# Mutations in a nanobody designed against ParE

The starting design was a nanobody (VHH) directed at the plasmid stabilization system protein ParE from Pseudomonadota.

Target sequence: MQLEWTQFALQDVERLSKFLFIRNPEAARKVVIMLADAPEMLLLHPQVGPPDESWYPREVRSLFVGSYEMIYELTDSHIIILRIWHTKEDR

Starting nanobody: QVQLQESGGGLVQAGGSLRLSCVASGRTSGLNSMVWFRQAPGKERKFVAAIYKSAQMYAESVKGRFTISRDNAKNTVHLQMNSLKPEDTAVYYCHSKDSITLEEYWGKGTQVTVSS

Predicted complex (target, then binder):
């Protein structure tokens, strides 16, 4: 099982950390570390996030990590981090 | 081998609080994640919360009400459950998976009952 990040998900992390950095640089650093750590847990527990059946036949799931929602896809060989949103963001 | 033991369950009125504990014993090196699941009668076991390194993760239904924390000195993970609702009634299980061997460990569960 391999972990992949889409370009959109990487840009999401950068956007979210930049927004927070303006207000609190130390919180921004902690959020980046937290968002990097959470997908590692998915390698051990890939199905903890509930599925979004609207993506069928793709197995797309979501997981709340702190104040963020992480959207990921599960395949036979990969966990793909698709997007990350702040819970008060318009998706 | 690893044993996980939950404690702290019980009967509480809606709006109340409980604090669950999960103590890991045995060869706990390699147990980097601790996950809480719950199972209501006749239903599938569902994810509640997890802690892994710096990340705390929650199901949407408990976000803002439940807090997971870890005491590494005691090999213990806690689940602080506030603002409890009748729909939180379930057996709560702690779970871990060895990051190297992929062996899975489950506690025996602790009953949480929330009355209206």
């Amino acid at each position: 099982m391999q972990l992949e990040w889409t370009q959109f998900a990487l840009q999401d992390v950068e956007r979210l950390s930049k927004f927070l950095f303006i207000r609190n640089p130390e919180a921004a650093r902690k959020v980046v570390i937290m968002l990097a750590d959470a997908p590692e847990m998915l390698l051990l527990h890939p199905q903890v996030g509930p599925p979004d059946e609207s993506w069928y036949p793709r197995e797309v799931r979501s997981l709340f990590v702190g104040s963020y929602e992480m959207i990921y896809e599960l395949t036979d060989s990969h966990i793909i981090i698709l997007r990350i949103w702040h819970t008060k963001e318009d998706r | 081998q690893v044993q996980l033991q939950e404690s702290g369950g019980g009967l509480v009125q809606a709006g109340g609080s409980l604090r669950l504990s999960c103590v890991a014993s045995g060869r706990t090196s390699g147990l980097n994640s601790m996950v809480w699941f719950r199972q209501a009668p006749g239903k599938e076991r569902k994810f509640v919360a997890a802690i892994y390194k710096s990340a705390q993760m929650y199901a949407e239904s408990v976000k803002g009400r439940f807090t997971i924390s870890r005491d590494n000195a005691k090999n213990t993970v806690h689940l602080q459950m506030n603002s409890l609702k009748p729909e939180d009634t379930a057996v709560y299980y702690c779970h871990s998976k060895d990051s190297i061997t992929l062996e899975e460990y489950w506690g025996k569960g602790t009953q949480v009952t929330v009355s209206s």

Residues are numbered sequentially along each chain, not by an antibody scheme. All structures and effects on binding were computed, with each effect judged from a predicted interface rather than measured.

The nanobody sat on a ParE helix and a nearby strand, mainly through CDR2. Its Tyr52, Lys53 and Ser54 engaged the target's acidic Asp37 and Glu40, while its Met57 lay against target Ala38, Met41, Leu63 and Val65. Binder Gln56 and Tyr58 made backbone hydrogen bonds with target Gly66 and Phe64, respectively. CDR1 and CDR3 reached target Leu44 and His45, and the framework touched Val48, Leu63 and Phe64. Each variant was made from, and compared with, the best design so far, called the baseline.

## Tyr58Leu

Tyr58Leu in CDR2 was expected to enhance affinity and became the baseline. Both residues made the same backbone hydrogen bond with target Phe64. Such a bond needs no particular side chain, so the contacts did not explain the gain.

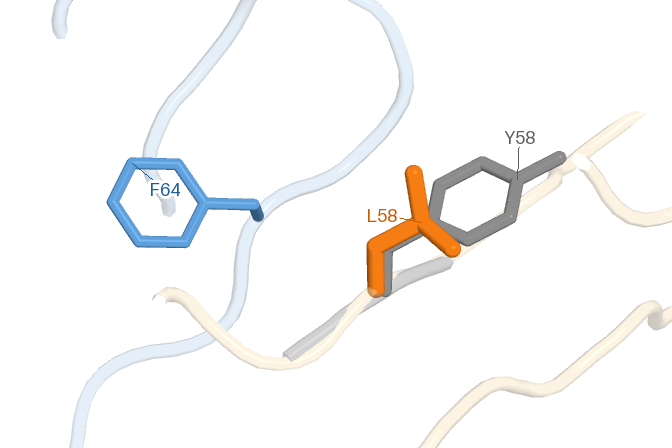
Tyr58Leu beside target Phe64, with the old side chain in gray, the new one in orange and target residues in blue. In every panel, a dashed line is a polar contact in that particular model; the text follows the consensus of the predictions, so the two can differ.

## Ala55Asn

With Ala55Asn in CDR2, the nanobody was predicted to bind far worse, and the baseline stood. Alanine had rested against Ala38 on the target helix, whereas the variant could not be placed reliably. A larger, polar amide probably fitted poorly where two methyl groups had met.

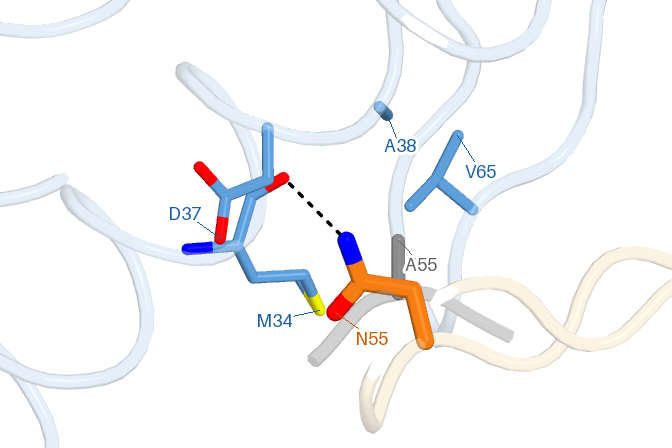
Ala55Asn with target Met34, Asp37, Ala38 and Val65.

## Ser33Pro and Met57Ile

Ser33Pro in CDR1 and Met57Ile in CDR2 were together predicted to improve binding, and both were carried forward. Serine's hydrogen bond to target His45 gave way to proline's nonpolar contacts with Met41 and Leu44. Isoleucine kept target Ala38, Met41 and Leu63 but no longer reached Val65.

Binder Ala50 also met Met41, while binder Phe47, Lys63 and Lys97 lost contact with target Leu63, Phe64 and His45, respectively. Compact nonpolar side chains gathering around Met41 may have outweighed these losses, although neither mutation was tested alone.

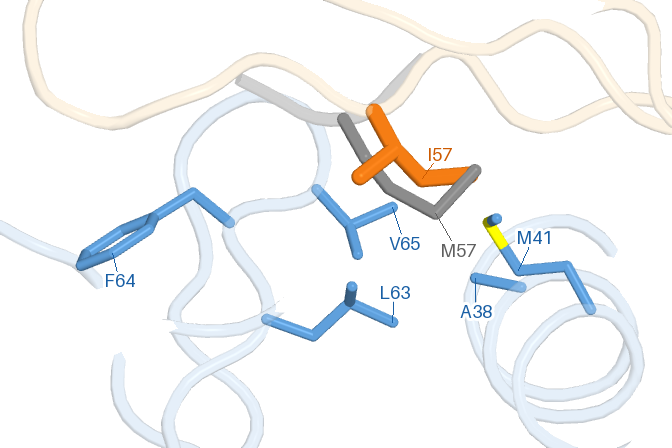
Met57Ile with target Ala38, Met41, Leu63, Phe64 and Val65.

## His95Phe and Ser99Lys

The CDR3 pair His95Phe and Ser99Lys was expected to reduce affinity sharply and was dropped. Histidine had touched target His45, and serine target Leu44, but the variant yielded no dependable complex. Losing a polar ring or placing a long, charged side chain beside leucine could each have been responsible.

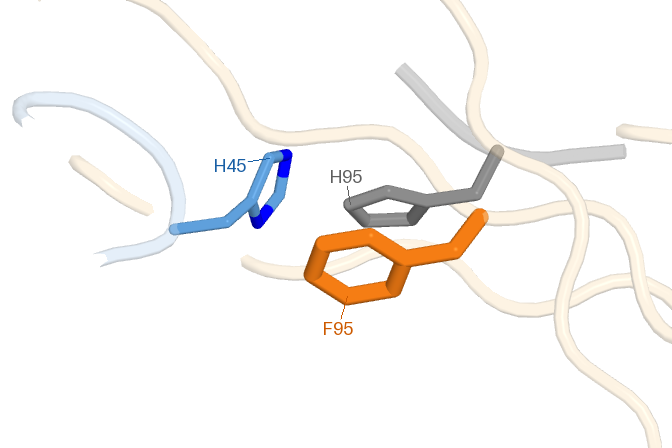
His95Phe beside target His45.

## Ala55Gln and Leu58Tyr

Combining Ala55Gln with Leu58Tyr gave a variant predicted to bind much worse, leaving the baseline unchanged. Its placement was uncertain, so the former contacts with target Ala38 and Phe64 could not be followed. Tyr58 had been compatible with the starting complex, which made glutamine, a second bulky amide at position 55, the likelier cause.

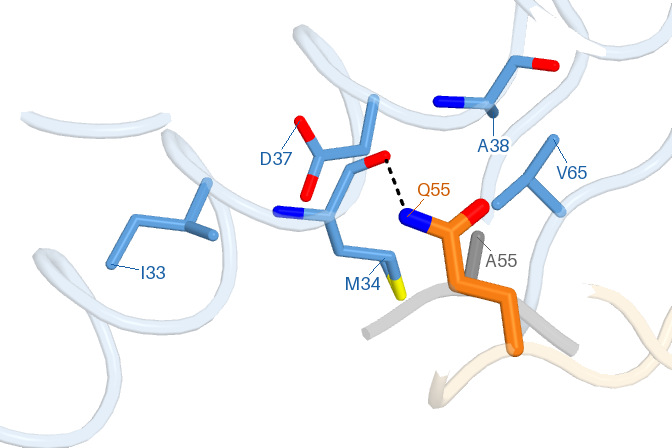
Ala55Gln with target Ile33, Met34, Asp37, Ala38 and Val65.

## Ser54Ala and Ile57Ser

A large loss of affinity was expected from Ser54Ala with Ile57Ser, and neither was kept. The nanobody settled in a different position. Residue 54 gave up its hydrogen bonds to target Met34 and Asp37, instead touching Met34 and bonding to the Gly66 backbone. Residue 57 left the target's Ala38, Met41 and Leu63 for Val48, and binder Leu58 lost its backbone bond to Phe64. Removing a hydrophobic anchor and a hydrogen-bonding hydroxyl at once plausibly let CDR2 slide.

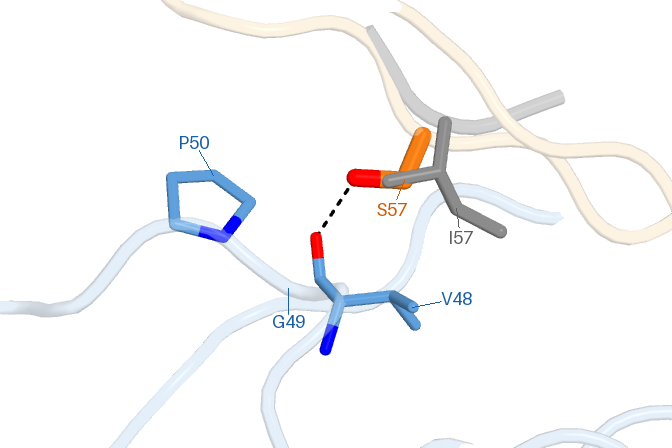
Ile57Ser with target Val48, Gly49 and Pro50, the earlier binder laid onto the new pose.

## Tyr52Trp and Lys97Leu

Tyr52Trp in CDR2 and Lys97Leu in CDR3 were predicted to bind far worse as a pair and were discarded. Tyrosine had lain along target Asp37, Glu40 and Met41, hydrogen bonding to Glu40, and lysine had touched target Leu44. No reliable arrangement emerged for the variant. Tryptophan may have been too bulky for the helix surface, but the lysine replacement could also have contributed.

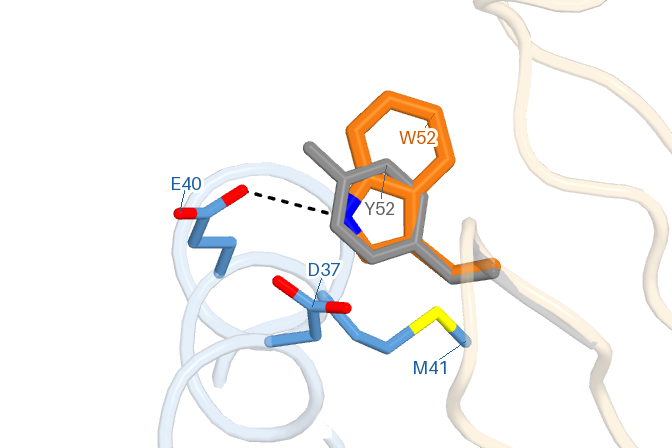
Tyr52Trp with target Asp37, Glu40 and Met41.

## Ala50Gly and Asp98His

Ala50Gly in CDR2 with Asp98His in CDR3 was expected to reduce affinity greatly, so the baseline was retained. Glycine only grazed target Met41, where alanine's methyl group had fitted, although binder Phe47 now reached that residue. Position 98 went from brushing target Leu44 to making no consistent contact. Poorer cover of Met41 and a more flexible backbone were possible causes, inseparable from the CDR3 change.

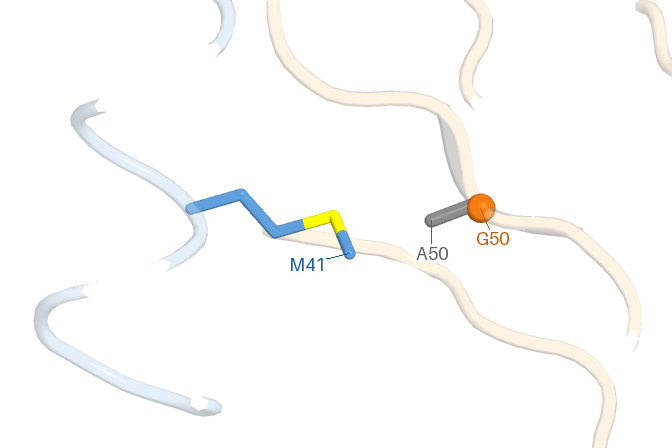
Ala50Gly beside target Met41.

## Leu31Ile, Ser54Glu and Leu58His

Leu31Ile, Ser54Glu and Leu58His together left predicted affinity essentially unchanged and were not adopted. Position 31 in CDR1 had no persistent contact in either form. Glu54 kept the backbone hydrogen bond to target Asp37 and leaned against Ile33, but lost serine's other bonds to Asp37 and Met34.

His58 preserved the backbone bond to target Phe64, rested against that residue and hydrogen bonded to the Gly66 backbone. Binder Ala55 gained contacts with Met34 and Asp37, while binder Pro33 lost Met41. Gains and losses apparently balanced.

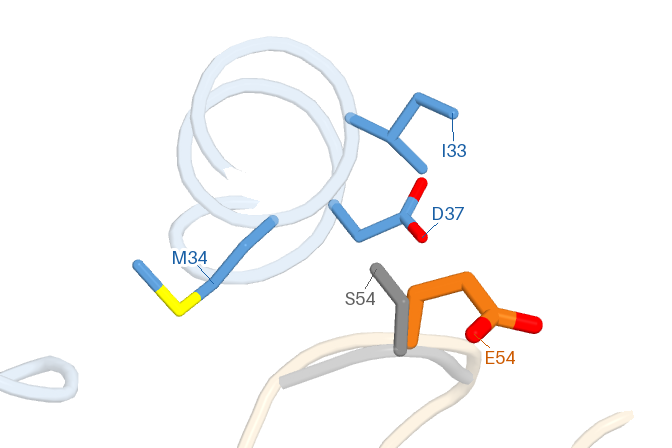
Ser54Glu with target Ile33, Met34 and Asp37.

## Leu58Asn and Ser99Asn

No appreciable change in affinity was expected from Leu58Asn with Ser99Asn, and the baseline stayed. Asn58 maintained the backbone bond to target Phe64, and Asn99 touched target Leu44 as serine had. Both positions seemed to tolerate a modest polar side chain without profiting from it.

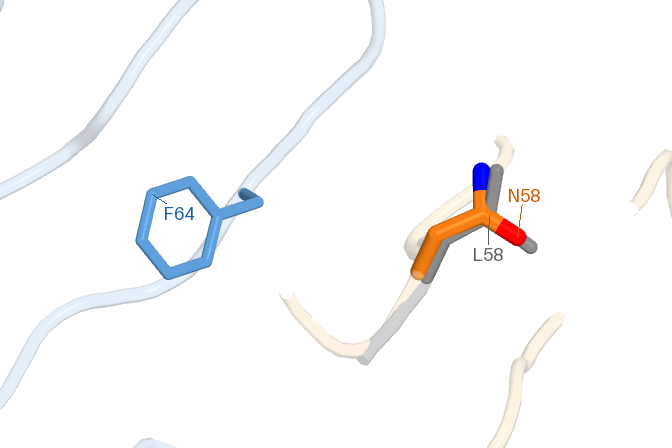
Leu58Asn beside target Phe64.

## Tyr52His, Ser54Glu and Leu58His

The CDR2 combination of Tyr52His, Ser54Glu and Leu58His was predicted to bind better and became the baseline. His52 no longer reached target Met41, but it kept contact with Asp37 and Glu40, including the hydrogen bond to Glu40. Glu54 again met target Ile33, and His58 again engaged Phe64 and Gly66. Binder Pro33 lost Leu44 but held Met41.

The earlier variant containing Glu54 and His58 had been neutral, which suggested that the smaller, polar ring at position 52 suited the acidic patch. That variant had also carried Leu31Ile, however, so the comparison did not isolate His52.

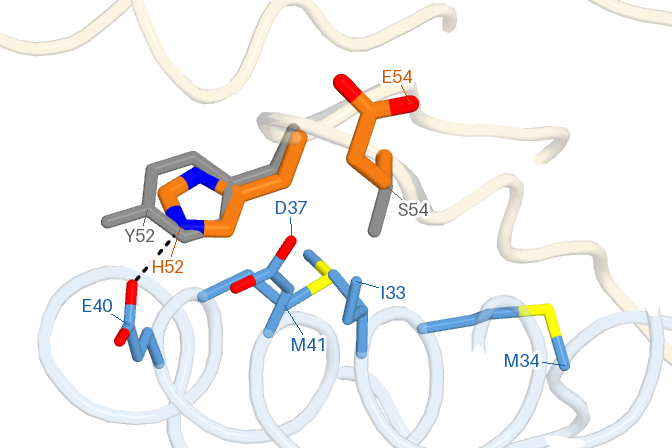
Tyr52His and Ser54Glu with target Ile33, Met34, Asp37, Glu40 and Met41.

## His58Tyr

On its own, His58Tyr was expected to reduce affinity, and histidine was kept. Tyrosine retained the backbone bond to target Phe64 but lost the additional contact with it and the hydrogen bond to Gly66. Framework Lys63 also lost its hold on target Thr87, although binder Pro33 regained Leu44. Histidine's compact ring, with its hydrogen-bonding nitrogens, appeared to fit this strand edge better.

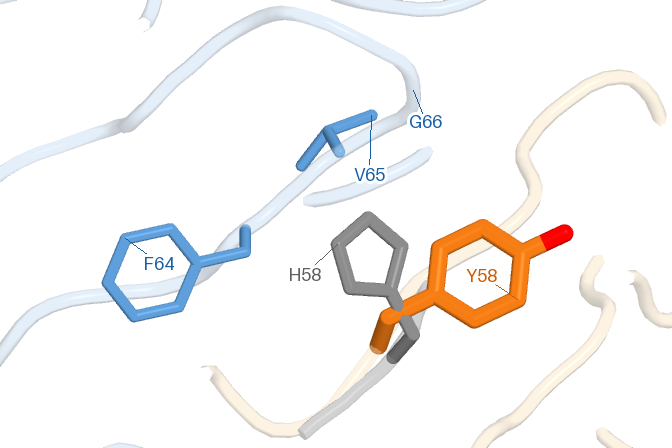
His58Tyr with target Phe64, Val65 and Gly66.

## Ile57Asp, Lys97Arg and Asp98Tyr

The variant carrying Ile57Asp, Lys97Arg and Asp98Tyr was predicted to bind far worse and was set aside. It could not be positioned with confidence. In the baseline, Ile57 had filled the patch formed by target Ala38, Met41 and Leu63, Lys97 had touched Leu44, and Asp98 had made no lasting contact. Burying a carboxylate in that hydrophobic patch was the most plausible cause, although the CDR3 mutations could not be excluded.

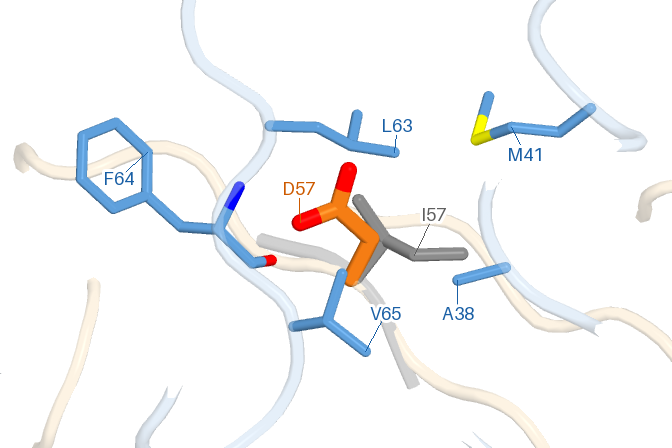
Ile57Asp with target Ala38, Met41, Leu63, Phe64 and Val65, the variant laid onto the earlier design's pose.

## Pro33Leu, Ala50Pro and Lys53Tyr

Affinity was expected to fall steeply with Pro33Leu, Ala50Pro and Lys53Tyr, and none was retained. No trustworthy complex was obtained. Pro33 and Ala50 had both contacted target Met41, while Lys53 had touched Asp37 and formed a salt bridge with Glu40. Crowding at Met41, backbone strain from the new proline and loss of the positive charge were all possible explanations.

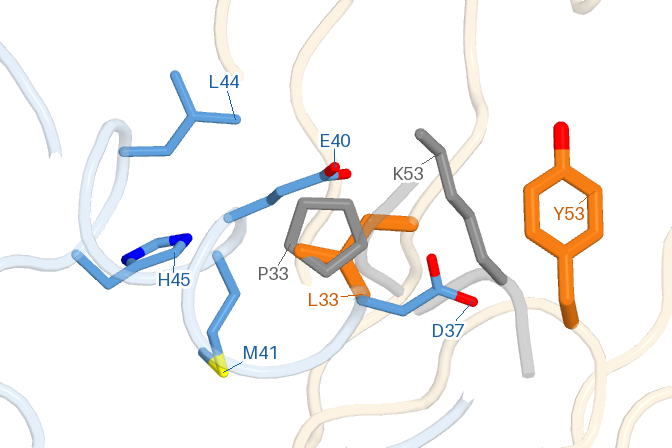
Lys53Tyr and Pro33Leu with target Asp37, Glu40, Met41, Leu44 and His45, the variant laid onto the earlier design's pose.

## Pro33Ser and Ile57Met

Restoring two starting residues through Pro33Ser and Ile57Met gave a nanobody predicted to bind worse, so the baseline held. Serine only skimmed target Met41 and Leu44. Methionine kept isoleucine's contacts and added Val65, while binder Phe47, His52 and Lys63 gained target Leu63, Met41 and Phe64, respectively. These added contacts apparently did not make up for losing the more rigid proline and isoleucine.

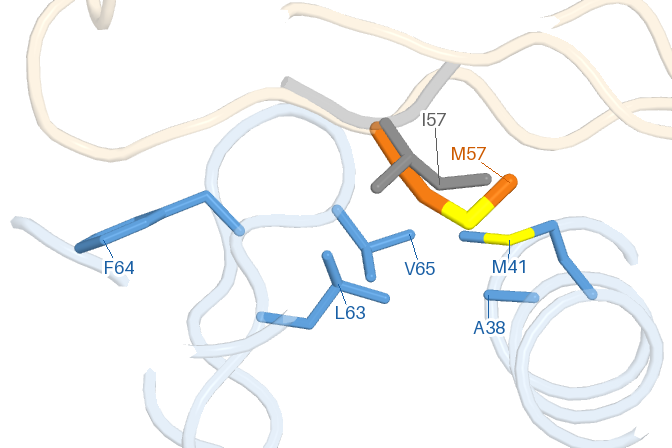
Ile57Met with target Ala38, Met41, Leu63, Phe64 and Val65.

## Pro33Ser and Leu102Ile

Pro33Ser with Leu102Ile in CDR3 was expected to lower affinity and was not kept. Serine again made only glancing contact with target Met41 and Leu44, although binder Phe47 reached Met41. Position 102 lost a marginal contact with Leu44. Two weaker variants thus shared Ser33, suggesting, without isolating it, a contribution from proline's fit against Met41.

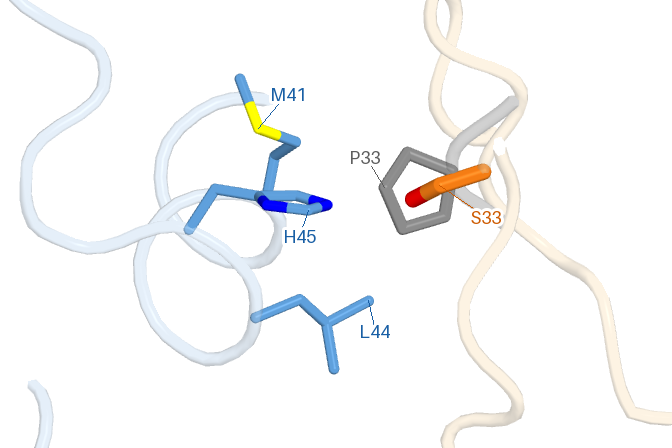
Pro33Ser with target Met41, Leu44 and His45.

## The final design

Final nanobody: QVQLQESGGGLVQAGGSLRLSCVASGRTSGLNPMVWFRQAPGKERKFVAAIHKEAQIHAESVKGRFTISRDNAKNTVHLQMNSLKPEDTAVYYCHSKDSITLEEYWGKGTQVTVSS

The best design overall was the baseline established by Tyr52His, Ser54Glu and Leu58His. It differed from the start by Ser33Pro, Tyr52His, Ser54Glu, Met57Ile and Tyr58His. Its interface was modelled with confidence, and it was predicted to bind far better than the starting nanobody.

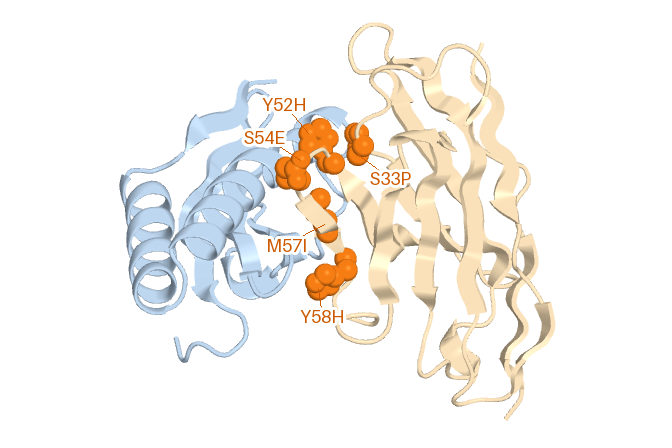
The final complex, with the target in pale blue, the binder in pale orange and side chains that differ from the start as orange spheres.

## What the predictions favored against ParE

The predictions favored an interface carried mainly by CDR2, with compact nonpolar side chains around target Met41. Binder Pro33, Ala50 and Ile57 supplied these, with Ile57 also covering Ala38 and Leu63. Position 55 was best left as alanine against target Ala38. The target's Asp37 and Glu40 were well matched by a hydrogen-bonding ring at binder position 52 and a positive Lys53, while position 54 accepted serine or glutamate.

Along the target's Phe64 to Gly66 segment, the favored designs kept backbone hydrogen bonds from binder positions 56 and 58, where histidine added further contacts. Framework Phe47, Glu60 and Lys63 and CDR3 Lys97 supported the periphery.

The clearest things to avoid were a larger amide at position 55 and tyrosine at 58. Polar or charged residues at 57, tryptophan at 52, replacement of Pro33 or Ala50 and loss of Lys53 were also disfavored, although each was seen only alongside other mutations.